# Design review: an antibody Fv against a DUF2442 domain-containing protein

Target, a DUF2442 domain-containing protein from Pseudomonadota: MIKLKSTESKDGYRLLLHFSDNTCGTYDFTPFIEAATEMTTPLSDPPFFSRYFIELGALAWPNGFDLSAESLHRRLQESGGLRNNAEAA

Starting Fv: VH: QVQLVQSGAEVKKPGASVKVSCKASGYTFLSSYIHWVRQAPGQGLEWMGRILIRLDKAKYAPRLQDRVTMTRDTSTSTVYMELSSLRSEDTAVYYCARFFSEKGVSKSVWGQGTTVTVSS VL: DVVMTQSPLSLPVTLGQPASISCKSSQSLDNDDGLLTLNWFQQRPGQSPRRLIYKISKRASGVPDRFSGSGSGTDFTLKISRVEAEDVGVYYCMQQGPTSSTFGQGTRLEIK

The two are predicted to dock like this:
């Protein structure tokens, strides 16, 4: 089971995601925000977007929007953005 | 209170364009998205599109996307829907609507509707 | 494009009796990211619509608990446990997706 180990902010709506299988990738959350649901629209506010956290291996925001690590991993893999962390420093 | 107030009724000829305004008040305009929905006389609701205010990004119903444009003006907290190349079948009441959740409570607000009549 | 089909299109009901409205989608609305979902709306005569149910089964603010929504995949249902006179109107389901949304054709509820 893939879990999110750590996450760091990049510019815009991008986050660098580190997964439990020693892979990583930068994910652009702009498409989730552009879907314009009740749960994703608050993420369009940059201070609110920066309040992400990891809960039980998933990515979450204070309003209850969350995404599983497996969903994020699959999306990165499908877009060619998933990289292997050859070795942790 | 959260309100959406739309512009007044319009009568247009075929081939013209119409631009309906929807002025928002009582909430943070940038933190919203606005749907446009129309209803022809005696007919059901038809989704036309929606605009995400902060990013100024719209999605449109496929059958209308060549004729509809949604824009906003953050200085006046107003959303616009423009429909071009009008036909008689575009005669309808046009609504703007906001769906939102705050503190776990879901709400919706609809404008009062704008009647657009297309007749030769 | 996702087509939403409601049945019945006309629903006469005796006051105090239950009512049930079906909505079927041409594509599954199951998803793991919450971007594709189903709403129910009520439009009373001469009024703007209002949202009754969002996320398939959640009641919007101020909606009485006699309204309930359920379903998954392609099959969805709105139920009214005991119809009241104020429930007269047209009911619409709407799929809400990341690129587009689609209403069903509506079900007119009336008291017989």
């Amino acid at each position: 089971m893939i879990k999110l180990k750590s996450t760091e902010s990049k510019d815009g709506y991008r986050l660098l995601l580190h997964f439990s299988d020693n892979t990583c990738g930068t994910y652009d959350f702009t498409p989730f925000i552009e879907a314009a649901t009740e749960m994703t629209t608050p993420l369009s506010d940059p201070p609110f977007f920066s309040r992400y956290f990891i809960e039980l291996g998933a990515l979450a925001w204070p309003n209850g929007f969350d995404l599983s690590a497996e969903s994020l991993h699959r999306r990165l893999q499908e877009s060619g953005g998933l990289r292997n962390n050859a070795e942790a420093a | 209170q959260v309100q959406l107030v739309q512009s007044g009724a319009e009568v247009k000829k075929p081939g013209a364009s119409v631009k309906v305004s929807c002025k928002a008040s009582g909430y943070t305009f940038l933190s919203s998205y606005i749907h446009w929905v129309r209803q022809a006389p005696g007919q059901g609701l038809e989704w036309m599109g929606r605009i995400l205010i902060r990013l100024d990004k719209a999605k449109y119903a496929p059958r209308l996307q060549d004729r509809v444009t949604m824009t906003r003006d953050t200085s006046t907290s107003t959303v616009y829907m423009e429909l071009s190349s009008l036909r008689s079948e575009d005669t309808a009441v046009y609504y703007c609507a906001r769906f939102f959740s705050e503190k776990g409570v879901s709400k919706s607000v609809w404008g009062q509707g704008t009647t657009v009549t297309v007749s030769s | 494009d996702v087509v939403m089909t409601q049945s019945p299109l006309s629903l006469p009901v005796t006051l105090g009796q239950p009512a049930s409205i079906s909505c079927k989608s041409s594509q599954s609305l199951d998803n793991d990211d919450g971007l594709l979902t189903l709403n129910w709306f009520q439009q009373r005569p001469g009024q703007s619509p209002r949202r009754l149910i969002y996320k398939i089964s959640k009641r919007a603010s101020g909606v009485p608990d006699r309204f309930s929504g359920s379903g998954s995949g392609t099959d969805f249902t709105l139920k009214i446990s005991r119809v009241e006179a104020e429930d007269v109107g047209v009911y619409y389901c709407m799929q809400q997706g990341p690129t587009s949304s689609t209403f069903g054709q509506g079900t007119r509820l009336e008291i017989k």

Binder residues are marked HC (heavy chain) or LC (light chain), and unmarked residues are the target's. Numbering is sequential along each chain.

The site centers on the target loop from A36 to M39 and its flanking helices. HC CDR2 runs along I33 to A36 and reaches S44 to P46, while HC CDR3 lies beside E38, which pairs with the framework residue LC R51. LC CDR1 faces F32 and the basic pair R74 and R75. All structures and binding effects here are computed rather than measured.

## Design 1: HC S to I at position 101

HC S101, in CDR3, only grazes E38. The mutation is likely an improvement in predicted binding and is carried forward. Isoleucine rests against E38, and its larger nonpolar surface may outweigh the loss of a salt bridge between HC K57 and E34.

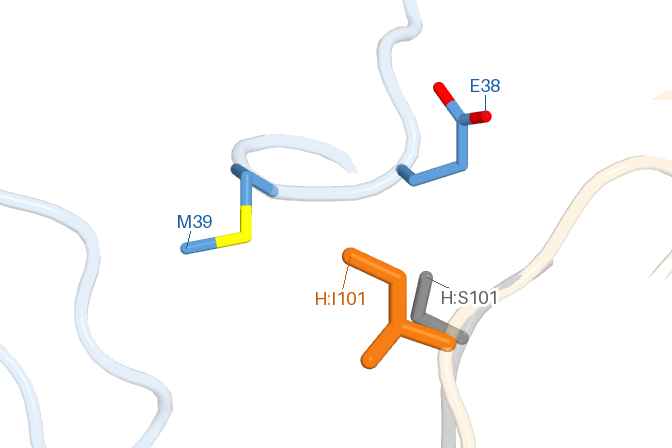
HC S to I at position 101 near E38 and M39, with the old side chain gray, the new one orange and target residues blue. Throughout, dashed lines are the polar contacts of just the one model drawn; the description keeps to bonds found in a majority of the models.

## Design 2: HC F to Y at position 99

HC F99, in CDR3, lies against E38. In the prediction, tyrosine appears to compromise binding and is dropped. It still meets E38, but its hydroxyl gains no hydrogen bond to the target and may be costly to bury.

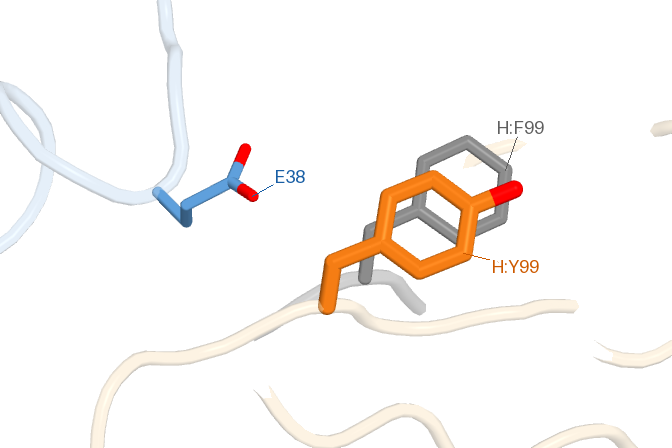
HC F to Y at position 99, beside E38.

## Design 3: HC L to V at position 52

HC L52, in CDR2, nestles against I33, A36 and T41. Valine is expected to make the Fv bind worse, so leucine stays. The shorter side chain touches E34 and A36 but loses I33 and T41, suggesting that reach matters here.

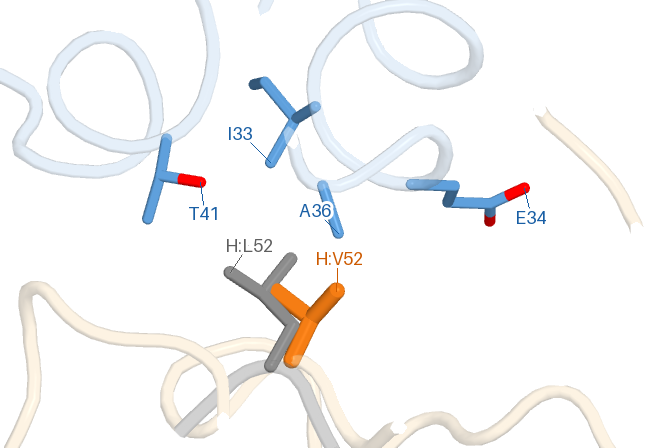
HC L to V at position 52, with I33, E34, A36 and T41.

## Design 4: HC F to I at position 99

This mutation replaces the HC F99 ring next to E38 with a branched aliphatic group. In this binder, it reduces predicted binding and is not kept. Isoleucine also contacts E38, so the contacts leave the loss unexplained; the ring's shape may matter.

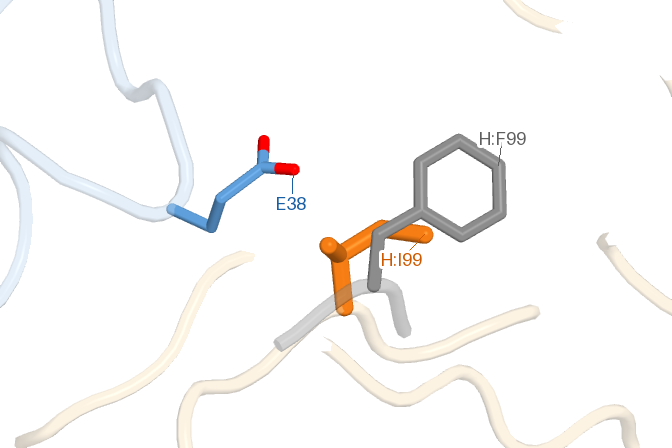
HC F to I at position 99, beside E38.

## Design 5: HC F to Y at position 100

HC F100, in CDR3, has only marginal contact with E38. Tyrosine is likely a wash for predicted binding, and phenylalanine stays. The new ring is just as peripheral, presumably leaving its hydroxyl little to do.

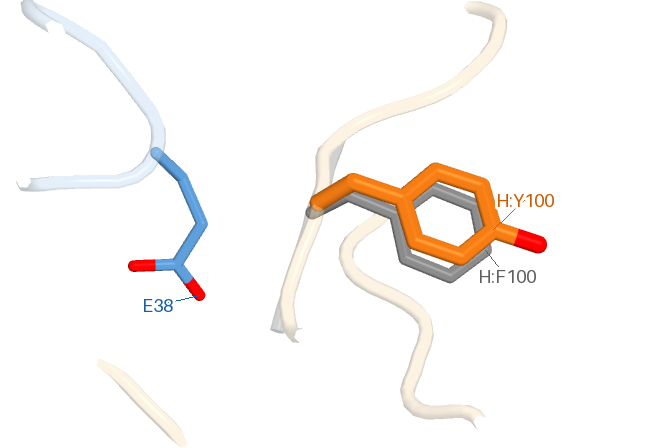
HC F to Y at position 100, near E38.

## Design 6: HC Y to A at position 33

HC Y33, in CDR1, covers A36, T37 and T41 and hydrogen bonds to E38 and the A36 backbone. As modelled, alanine appears to boost binding greatly, and it joins HC I101 in the best design so far.

Alanine only brushes A36 and T41. Elsewhere, HC K57 regains its salt bridge with E34 and HC R54 loses a hydrogen bond to S44. These shifts do not explain so large a gain. The tyrosine may crowd the target loop despite its many contacts.

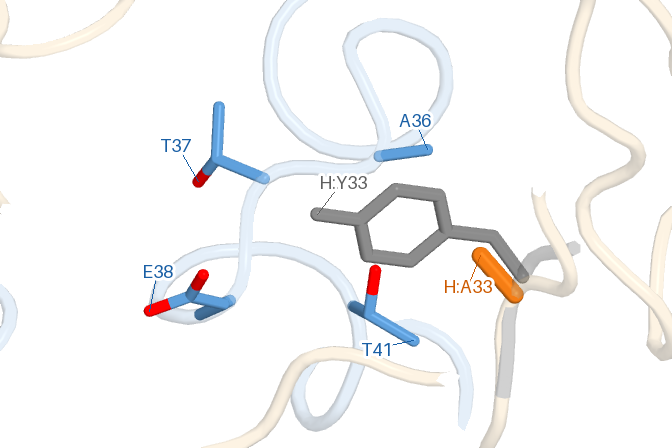
HC Y to A at position 33, with A36, T37, E38 and T41.

## Design 7: LC D to E at position 33

LC D33, in CDR1, touches F32 and forms a salt bridge with R75. With glutamate, the Fv is expected to bind about the same, and the mutation is set aside. The longer acid adds L67, a hydrogen bond to S71 and a salt bridge with R74. Its neighbors may pay for this, since LC D32 loses R75 and LC L35 loses A35.

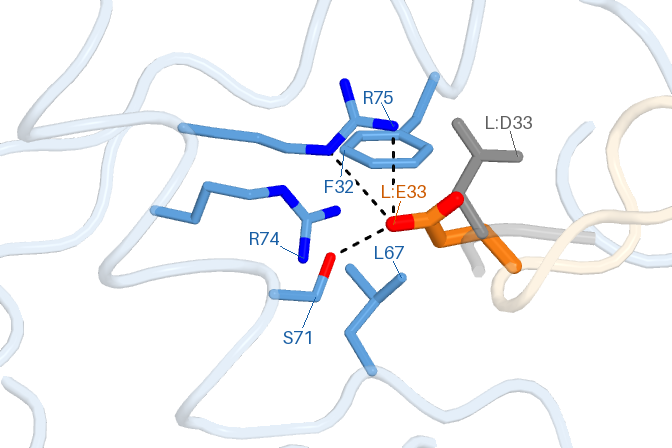
LC D to E at position 33, with F32, L67, S71, R74 and R75.

## Design 8: LC D to T at position 33

Threonine removes the charge that LC D33 offers R75. In this binder, it leaves predicted binding essentially unaltered, so aspartate stays. Threonine sits against F32 and L67, and HC S106 gains a hydrogen bond to E38, which together may offset the missing salt bridge.

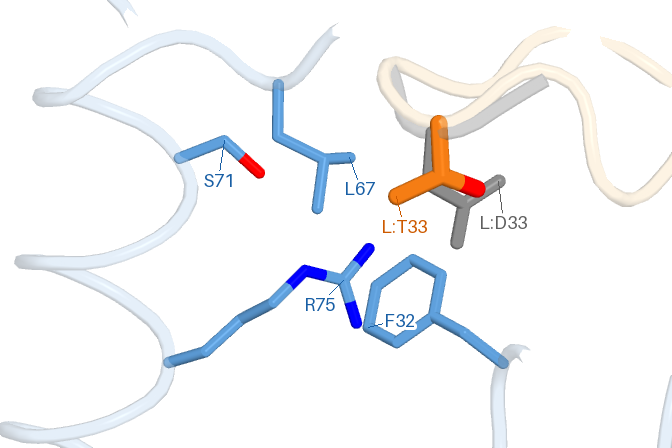
LC D to T at position 33, with F32, L67, S71 and R75.

## Design 9: HC R to V at position 50, HC F to N at position 99, LC L to V at position 35

HC R50, in CDR2, touches A36 and hydrogen bonds to the E34 backbone. HC F99 meets E38, and LC L35, in CDR1, rests on F32 and A35. The combination is likely a setback for predicted binding and is dropped.

All three replacements keep their packing partners, and LC V35 adds T37, but the backbone hydrogen bond disappears. That loss or the missing HC F99 ring could be responsible.

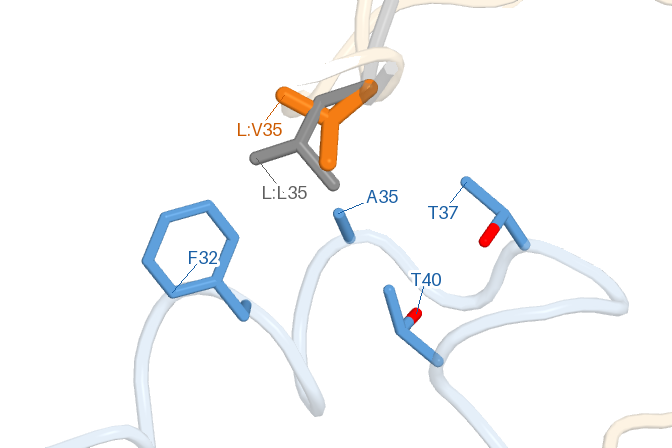
LC L to V at position 35, with F32, A35, T37 and T40.

## Design 10: HC S to D at position 106

HC S106, in CDR3, just reaches E38. Aspartate appears to compromise computed binding, so serine stays. The new side chain has no stable target contact, perhaps because E38 repels it. Contacts also shift farther away, with HC L55 leaving Y13 and LC D32 losing its salt bridge with R75.

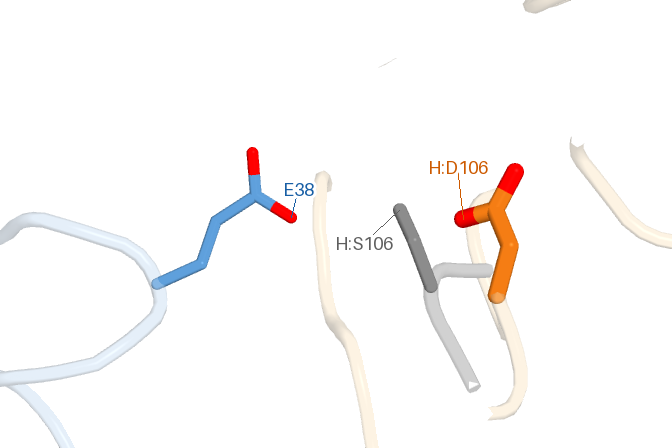
HC S to D at position 106, near E38.

## Design 11: LC D to E at position 32

LC D32, in CDR1, hydrogen bonds to S71 and pairs with both R74 and R75. Glutamate is predicted to make little difference to binding and is not adopted. It keeps only the R74 salt bridge, but LC D33 picks up S71 and L67, so the adjacent acids seem able to cover for each other.

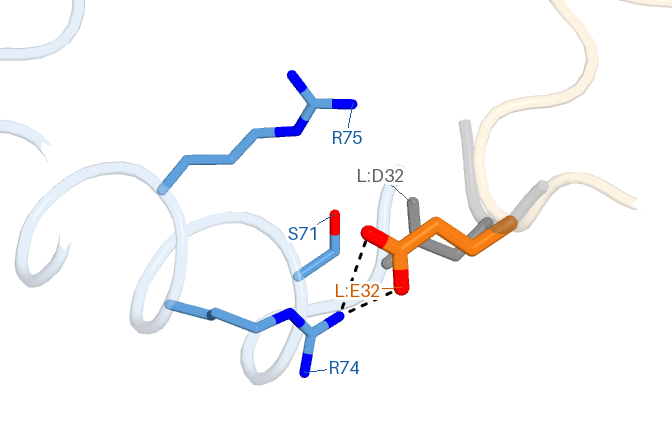
LC D to E at position 32, with S71, R74 and R75.

## Design 12: HC R to Q at position 54, HC K to H at position 57, LC Q to L at position 96

In CDR2, HC R54 lies along S44 to P46, bonding to the S44 backbone and pairing with D45, while HC K57 pairs with E34. LC Q96, in CDR3, skims T37 and E38. In this binder, the three mutations reduce predicted binding and are discarded.

HC Q54 touches only S44, HC H57 meets E34 without a salt bridge, and LC L96 scarcely reaches E38. Losing positive charge opposite the target's acids is a plausible cause, though no mutation is isolated.

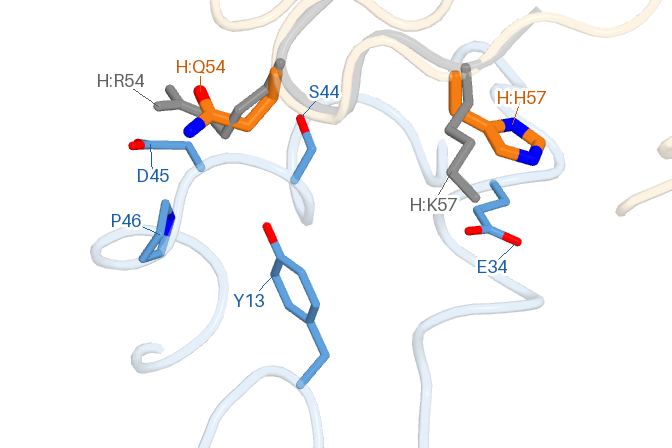
HC R to Q at position 54 and HC K to H at position 57, with Y13, E34, S44, D45 and P46.

## Design 13: HC S to T at position 31, HC I to V at position 101, LC D to R at position 33

HC S31, in CDR1, lightly touches T41 and D45. HC I101 lies against E38 and M39, and LC D33 engages F32 and R75. This set is likely a setback for predicted binding and is not kept.

HC T31 settles against D45, while HC V101 loses M39. LC R33 hydrogen bonds to S71 but puts positive charge beside R74 and R75, and LC D32 loses its salt bridge with R74. Repulsion probably contributes, though its share is unknown.

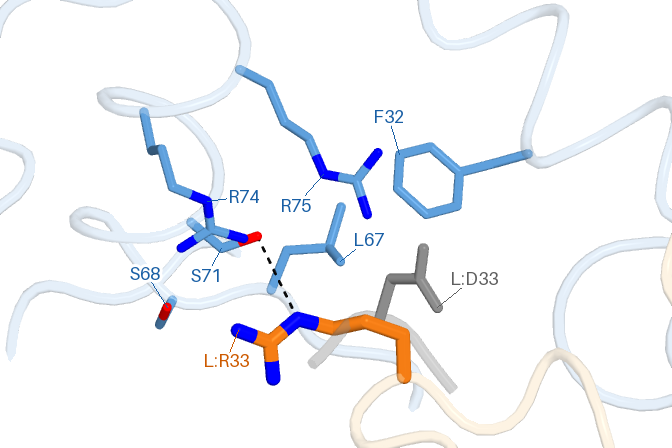
LC D to R at position 33, with F32, L67, S68, S71, R74 and R75.

## Design 14: HC F to Y at position 100

This mutation recurs with HC A33 now in place, and HC F100 still hardly reaches E38. It appears to be neutral in the prediction, so phenylalanine remains. Tyrosine stays on the fringe, and a new hydrogen bond from HC R50 to the A35 backbone brings no evident benefit.

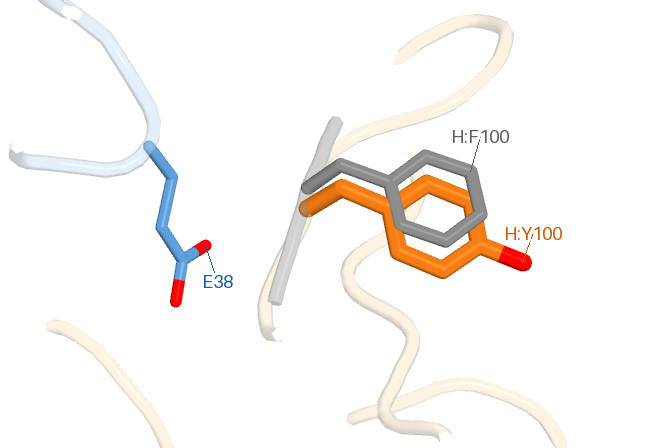
HC F to Y at position 100, near E38.

## Design 15: HC I to S at position 101, LC D to E at position 33, LC Q to E at position 96

HC I101 contacts E38 and M39, LC D33 contacts F32 and R75, and LC Q96 grazes T37 and E38. Together, the mutations are predicted to make the Fv bind better, and all are carried forward.

HC S101, the starting residue restored, now hydrogen bonds to E38 through both backbone and side chain. LC E33 touches L67, bonds to S71 and pairs with R75. LC E96 presses against T37 and E38 and bonds to the E38 backbone, despite their like charges. HC R50 moves its backbone bonding from E34 to A35 and A36, and HC K57 loses its salt bridge.

Earlier, isoleucine beats serine at HC position 101 and LC E33 alone is neutral. The gain may therefore reflect a joint rearrangement around the loop, and cannot be assigned to one mutation.

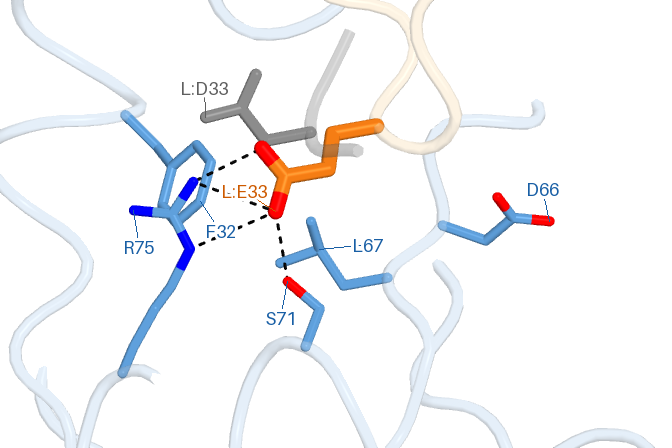
LC D to E at position 33, with F32, D66, L67, S71 and R75.

## Design 16: HC L to K at position 52, HC R to H at position 54, HC F to P at position 100

HC L52 contacts I33, A36, T41 and S44, HC R54 holds S44 to P46, and HC F100 brushes E38. In this binder, the mutations sharply reduce predicted binding and are dropped.

The modelled placement is too uncertain to assign contacts. Possible causes include lysine's charge in a largely nonpolar patch, histidine's poorer ability to pair with D45, and proline distorting CDR3.

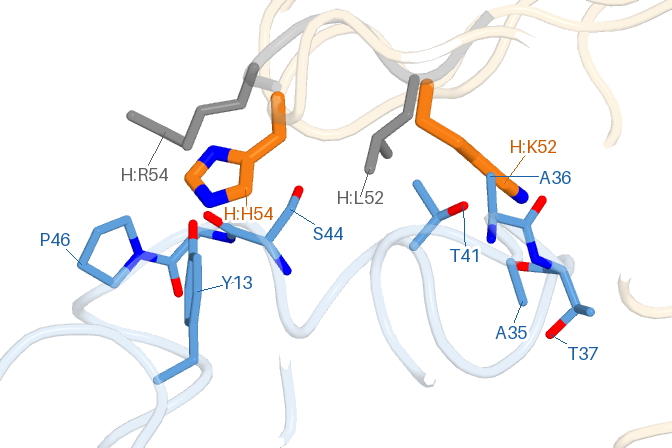
HC L to K at position 52 and HC R to H at position 54, overlaid on the earlier design's pose, with Y13, A35 to T37, T41 and S44 to P46.

## The resulting Fv

Design 15 is the best overall, with far better predicted binding than the start and a confidently modelled interface. Its net mutations are HC Y to A at position 33, LC D to E at position 33 and LC Q to E at position 96.

Final Fv: VH: QVQLVQSGAEVKKPGASVKVSCKASGYTFLSSAIHWVRQAPGQGLEWMGRILIRLDKAKYAPRLQDRVTMTRDTSTSTVYMELSSLRSEDTAVYYCARFFSEKGVSKSVWGQGTTVTVSS VL: DVVMTQSPLSLPVTLGQPASISCKSSQSLDNDEGLLTLNWFQQRPGQSPRRLIYKISKRASGVPDRFSGSGSGTDFTLKISRVEAEDVGVYYCMQEGPTSSTFGQGTRLEIK

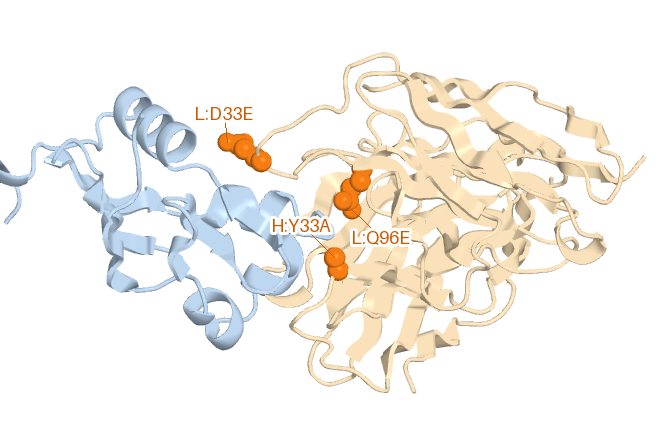
The final complex, with the target pale blue, the binder pale orange and side chains that differ from the start as orange spheres.

## What this target wants

The predictions favor room beside the A36 to M39 loop, where alanine in place of HC Y33 gives the largest gain. HC CDR2 carries much of the interface, with HC R50 bonding to the target backbone, HC L52 reaching I33 and T41, HC R54 pairing with D45 and HC L55 covering Y13. The HC K57 salt bridge looks dispensable.

Around E38, the favored arrangement keeps HC F99 and LC R51 and combines HC S101 with LC E96 for hydrogen bonding. Isoleucine helps at HC position 101 in the starting Fv, so that choice seems to depend on context. Opposite R74 and R75, either acid suits LC positions 32 and 33, and threonine is tolerated at the latter.

The predictions argue against shortening HC L52, replacing HC F99 or putting aspartate at HC position 106. On the weaker evidence of combined mutations, they also discourage removing the HC CDR2 arginines, placing positive charge at HC position 52 or LC position 33, and introducing proline at HC position 100.